Researcher: The target is an HU family DNA-binding protein from Eubacteriales. Where is the site?

Modeller: It lies mostly along helices, with neighboring loops and strands contributing. Every structure and binding effect here comes from computation, not measurement.

Researcher: The target sequence is: MVLIKGGQMKQKIIKPGVVRRIAEKIADEGINIPKETVDICLTAFLDTVADILSEGDSVVLKGYMNIYPKQYKAKEVKNVADQSRVYIPAHYKARIKTGTKLNAACKDLKGEM

The starting design, a 66-residue minibinder, is: MSSFFRLFKDNGKLVKGFAAAILNHFKKKGDKEQARQFLELMLRTLEREGADEEAIEAVRSALREL

In silico complex, binder last:
Amino acid sequence: MVLIKGGQMKQKIIKPGVVRRIAEKIADEGINIPKETVDICLTAFLDTVADILSEGDSVVLKGYMNIYPKQYKAKEVKNVADQSRVYIPAHYKARIKTGTKLNAACKDLKGEM
Amino acid sequence: MSSFFRLFKDNGKLVKGFAAAILNHFKKKGDKEQARQFLELMLRTLEREGADEEAIEAVRSALREL
């Protein structure tokens, strides 16, 4: 649950806020886990995802997201303004594709926000 | 905690990394009993949710290392 002060602007929730909300969800299930332990678990999750991607593998969290390395081929691009050419070597980037539960969470958001 | 562990049920590598981090954390604190309680909760949840065998074995292996 996001508590928006006055509803005047959208907020970015950073890691301590995410940790607090995780601990609250767990407490709602009747389990009291210290925020310090939740924080360590969240860090372990993130670091493990990075390790898996570094091995060339993907992390599939069914319904939520697919996290994978994607290869981009080497190419040259032309700067139209000055006719210079830039070579971009082959590289990998991490990508995330959202799943149905995350997309559905946004379904009822209203127009301009 | 059961909602959180459900995310991991089909990803044994993720479970293995997570279990190792828990072991390391509580070993640093000198609290093997907390590590055991946490890992047993995790194992019980994964078994209840029908997690794949790789995920379950990762937690069982971590428990054996205690």

What does L7F/F18W/K29N do, across binder helices 1 and 2?

Modeller: It ranks worse than the start, which remains the reference, our best design so far. Neither can be placed reliably on the target, so contacts offer no explanation.

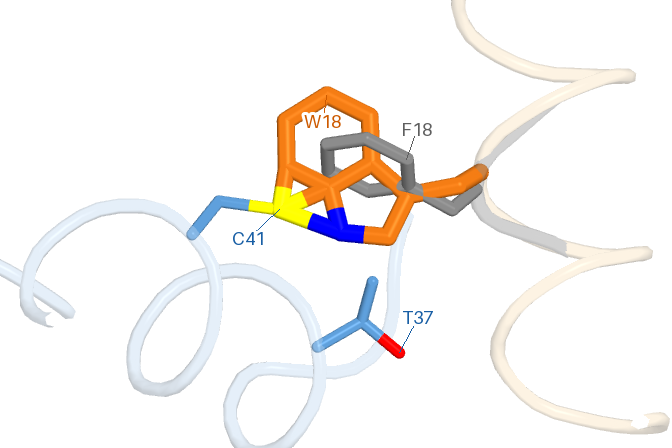
F18W near target T37 and C41, with the old side chain gray, the new one orange and target residues blue. In every panel, a dashed line is a polar contact in that particular model; some don't hold up in repeat predictions, and the text doesn't count them.

Researcher: And F8L/F26W, in the same helices?

Modeller: Computed binding is about level, so the reference stays. W26 rests against target T37, while L8 finds no lasting partner.

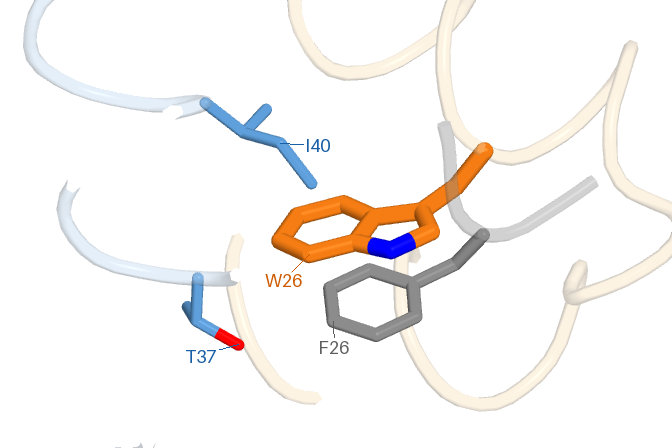
F26W with target T37 and I40.

Researcher: What about L7F/F8L/K29A?

Modeller: It is predicted to bind more weakly. It swaps two hydrophobic side chains and removes a charge, but its placement is too uncertain to show which matters.

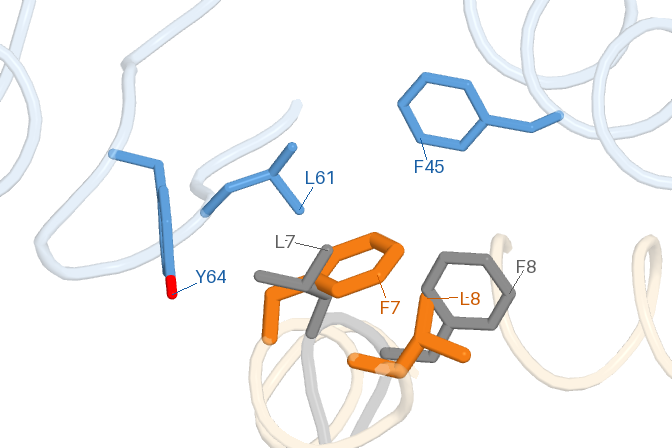
L7F/F8L with target F45, L61 and Y64.

Researcher: L14A alone, in helix 2?

Modeller: That is computed to be unfavorable. Alanine offers less nonpolar surface than leucine, though no dependable pose ties this to a contact.

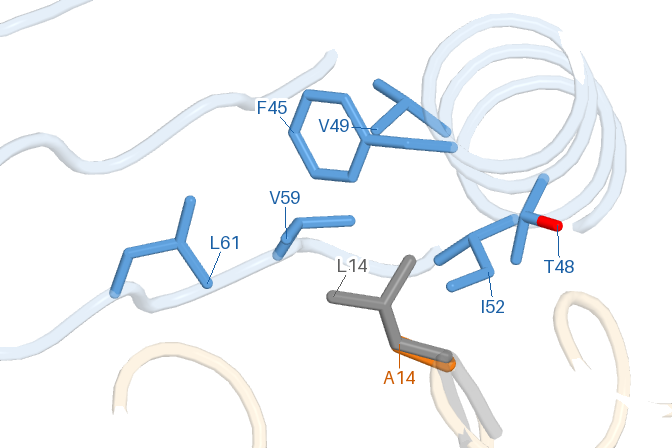
L14A with target F45, T48 and I52.

Researcher: S3N/L7F/F8I, all in helix 1?

Modeller: This mutant ranks worse. Its position on the target is also unresolved, leaving the cause open.

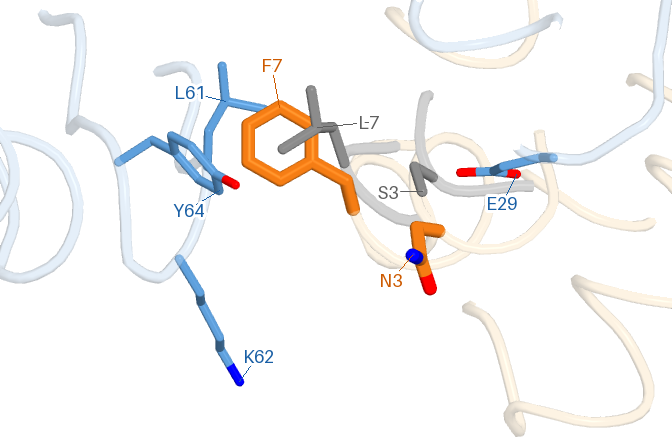
S3N/L7F with target E29, L61, K62 and Y64.

Researcher: How does F38V fare, in helix 3?

Modeller: It is predicted to bind far more tightly and becomes the reference. A well-defined pose appears, with V38 against target C41. Binder F4, F8, L14 and F18 gather around target F45, and L7 meets target Y64. Perhaps the phenylalanine is too bulky to let the helices settle, whereas valine fits and stays hydrophobic.

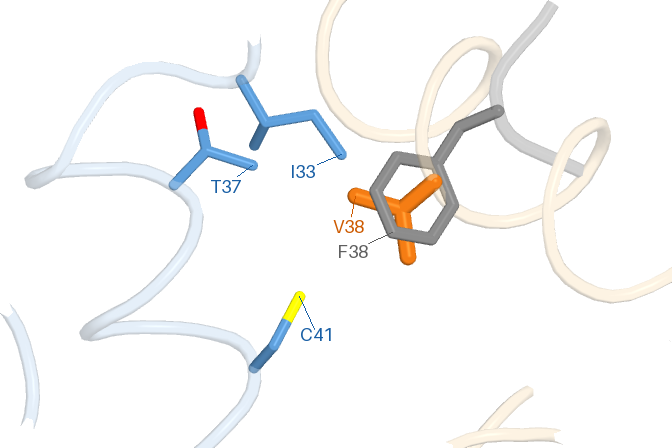
F38V with target I33, T37 and C41.

Researcher: From there, F8N/I22Q?

Modeller: Computed binding goes down sharply, and the pose becomes uncertain. In the reference, F8 touches target F45, and I22 in helix 2 covers target C41 and A44. Polar amides probably suit these nonpolar surfaces poorly, but their effects cannot be separated.

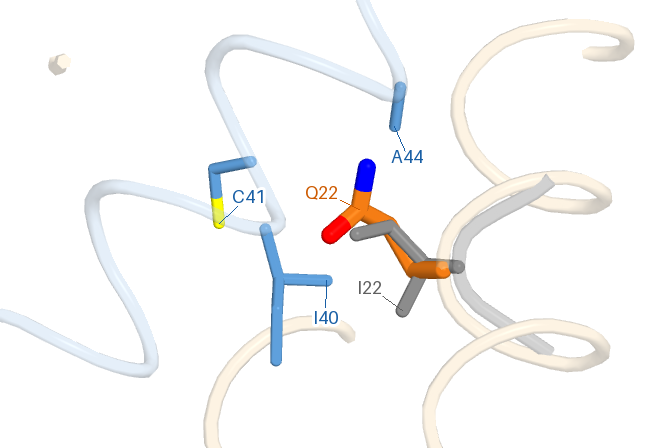
I22Q with target I40, C41 and A44.

Researcher: And F4Y/F8N?

Modeller: It ranks far worse, with no reliable placement. Both original phenylalanines lean on target F45, so adding a hydroxyl to one and replacing the other with an amide plausibly disrupts that hydrophobic cluster.

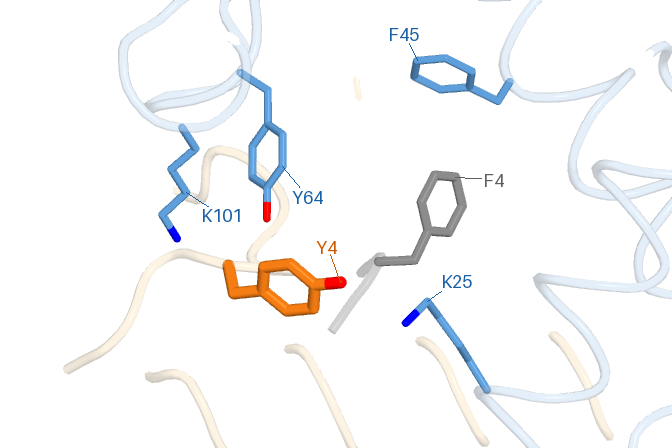
F4Y with target K25, F45, Y64 and K101.

Researcher: What happens with L7F/L14Q?

Modeller: The pair is predicted to destabilize the complex greatly, and the pose is no longer clear. L7 normally meets target Y64, while L14 nestles among target F45, T48 and I52. Burying glutamine there may be costly, though the larger ring at 7 could contribute.

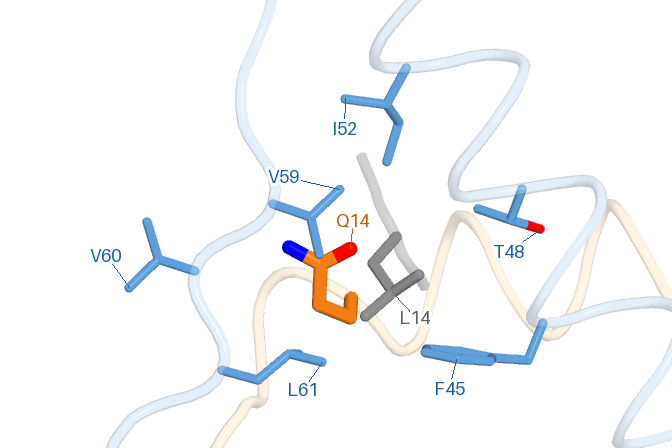
L14Q with target F45, T48, I52 and L61.

Researcher: F18Y/K29F, both in helix 2?

Modeller: Computed binding goes down a long way. Y18 keeps phenylalanine's contacts with target C41, A44 and F45, but a hydrogen bond to the C41 backbone replaces the one from its own backbone to target T48. F29 gives up lysine's salt bridge with target E36 and finds no steady partner. Either change could be responsible.

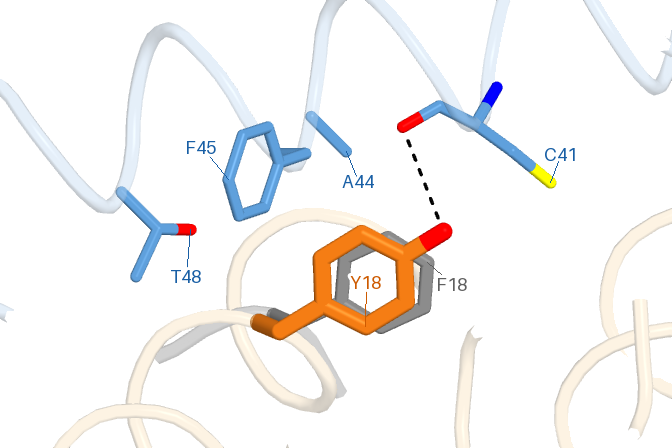
F18Y with target C41, A44, F45 and T48.

Researcher: What about H25R/F26L/S61K?

Modeller: It ranks better, and all three substitutions carry forward. In helix 2, H25 touches only target I40, whereas R25 also reaches A44 and forms a salt bridge with D47. L26 keeps the contact with target I40 and adds T37. Position 61, in helix 4, has no consistent target contact either way. The charge pair may help, outweighing lost backbone hydrogen bonds to target T48, but no mutant isolates it.

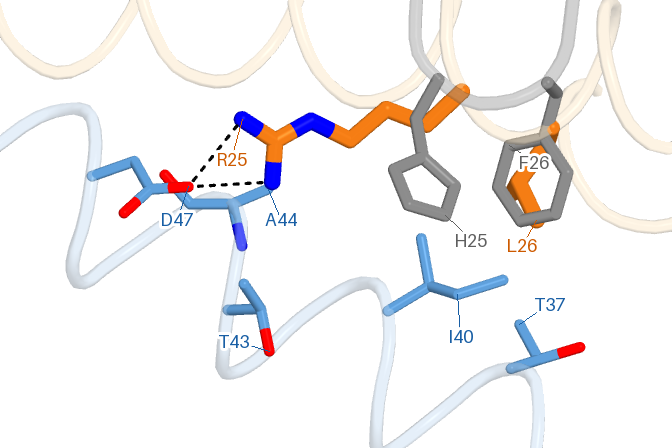
H25R/F26L with target T37, I40, A44 and D47.

Researcher: And A21K/L41M, in helices 2 and 3?

Modeller: This mutant is predicted to bind more tightly and becomes the reference. A21 reaches only target A44. K21 lies along A44 and D47, hydrogen-bonds to T48 and forms a salt bridge with D51. Binder L41 just grazes target I31, while the longer M41 settles against I31 and I33. Binder F18 also regains its backbone bond to T48, though R25 loses its contacts with I40 and A44. Both substitutions plausibly contribute.

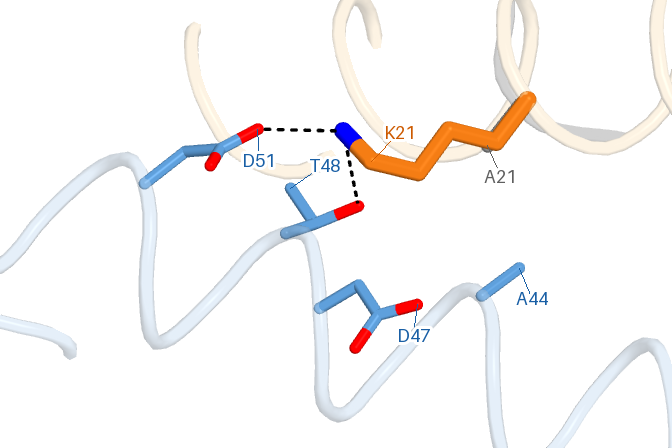
A21K with target A44, D47, T48 and D51.

Researcher: What does L14R do?

Modeller: It is computed to be highly unfavorable, leaving no trustworthy pose. Arginine replaces the leucine lying among target F45, T48 and I52. Despite acidic residues nearby, this hydrophobic spot seems a poor home for a charge.

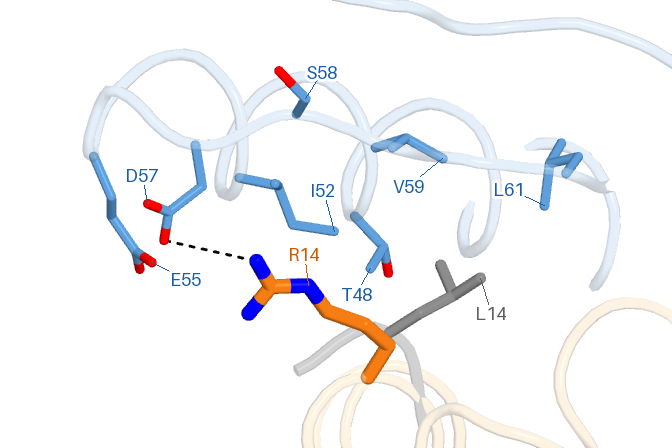
L14R with target T48, I52, E55 and D57.

Researcher: And L14F/Q34M?

Modeller: It ranks about the same, so the reference holds. F14 keeps target F45 and T48, trading I52 for V49 and V59. In helix 3, M34 still touches target P34 and replaces glutamine's hydrogen bond to T37 with nonpolar contact. Binder F18 and K21 lose their hydrogen bonds to T48. Position 14 apparently accepts another large hydrophobic residue, at least in this pairing.

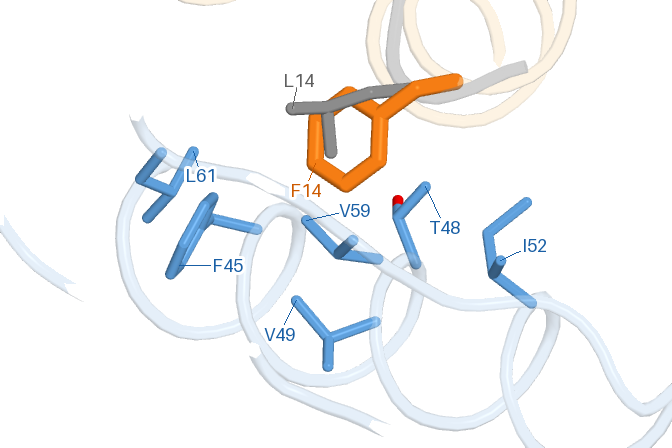
L14F with target F45, T48, V49 and V59.

Researcher: How about K21W/I22F?

Modeller: It is predicted to bind far more weakly. W21 spreads over target I40, T43, A44 and D47 and hydrogen-bonds to D47, but lysine's links to T48 and D51 disappear. F22 keeps target C41 and exchanges A44 for I40. Binder R25 also loses its salt bridge with D47. The added aromatic surface apparently cannot make up for the lost charge pairs.

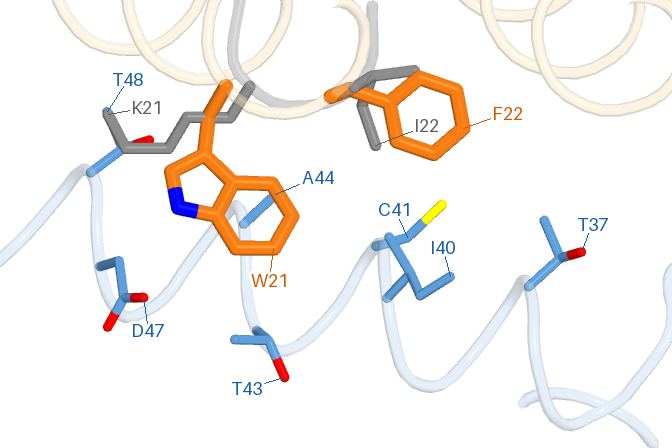
K21W/I22F with target I40, C41, A44 and D47.

Researcher: L14F/F18W/V38N?

Modeller: It ranks far worse and cannot be positioned with confidence. In the reference, L14 and F18 share target F45, and F18 and V38 share C41. Since F14 is tolerated with M34, the bulky tryptophan or polar asparagine is the likelier cause, though two enlarged side chains might also crowd each other.

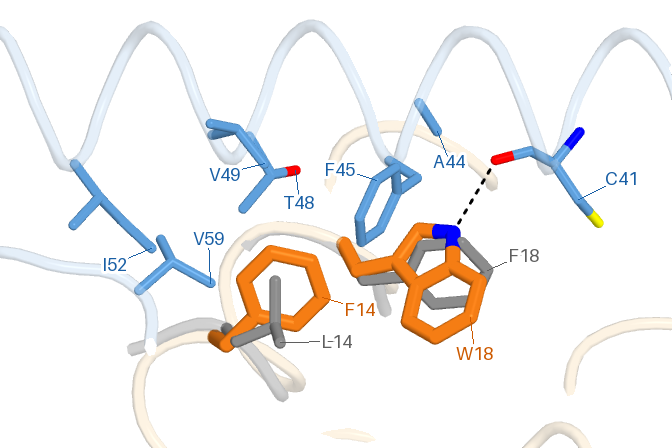
L14F/F18W with target C41, A44, F45 and T48.

Researcher: F18R by itself?

Modeller: The substitution is predicted to destabilize the complex severely, and the pose is lost. Phenylalanine covers target C41, A44 and F45, a nonpolar patch that probably cannot compensate for burying arginine's charge.

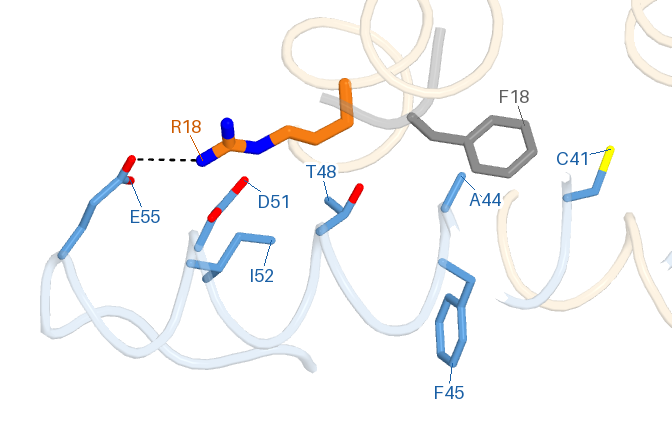
F18R with target C41, A44, F45 and T48.

Researcher: And F18I/K29R?

Modeller: Computed binding goes down, so the reference stays. I18 retains target A44, F45 and the backbone bond to T48, and now also rests on T48, but it misses C41. R29 keeps lysine's contact with target I40 and adds a salt bridge with E36. The missing ring may outweigh that gain, though the substitutions are not separated.

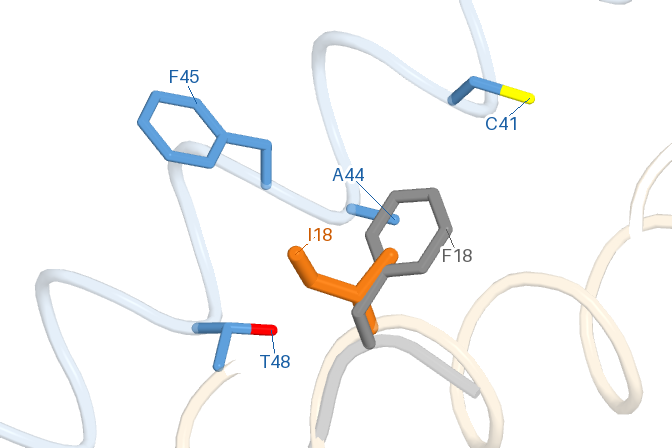
F18I with target C41, A44, F45 and T48.

Researcher: Which design is best overall?

Modeller: The one carrying A21K/H25R/F26L/F38V/L41M/S61K. It ranks far better than the start and has a confidently predicted interface.

Its sequence is: MSSFFRLFKDNGKLVKGFAAKILNRLKKKGDKEQARQVLEMMLRTLEREGADEEAIEAVRKALREL

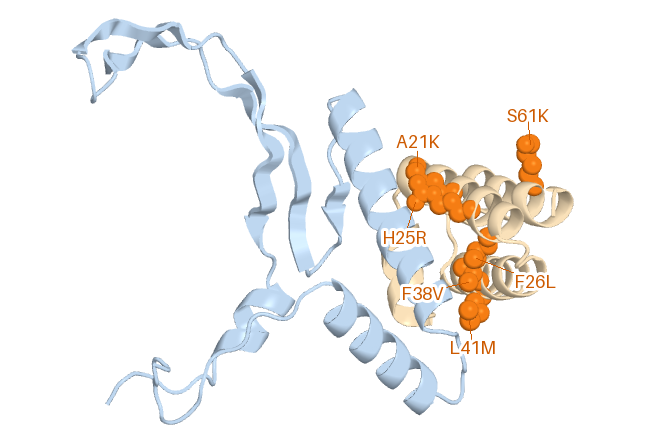
The final complex, with the target pale blue, the binder pale orange and side chains differing from the start as orange spheres.

Researcher: So what does this target want from a binder?

Modeller: The predictions favor a hydrophobic center with charges at its rim. Binder F4, F8, L14 and F18 surround target F45, with L7 on Y64 and I22 on C41 and A44. Position 14 suits leucine or possibly phenylalanine, and every mutant replacing F18 ranks worse. Compact, nonpolar V38 against target C41 has the clearest support as a single improvement.

Toward the edges, binder L26 and K29 rest on target I40, M41 meets I31 and I33, and Q34 hydrogen-bonds to T37. Long, positive side chains match the target's acidic residues: K13 with E55 and D57, K21 with D51, and R25 with D47. The predictions argue against charged or polar side chains in the center, phenylalanine at 38, and large aromatics at 21 and 22 together.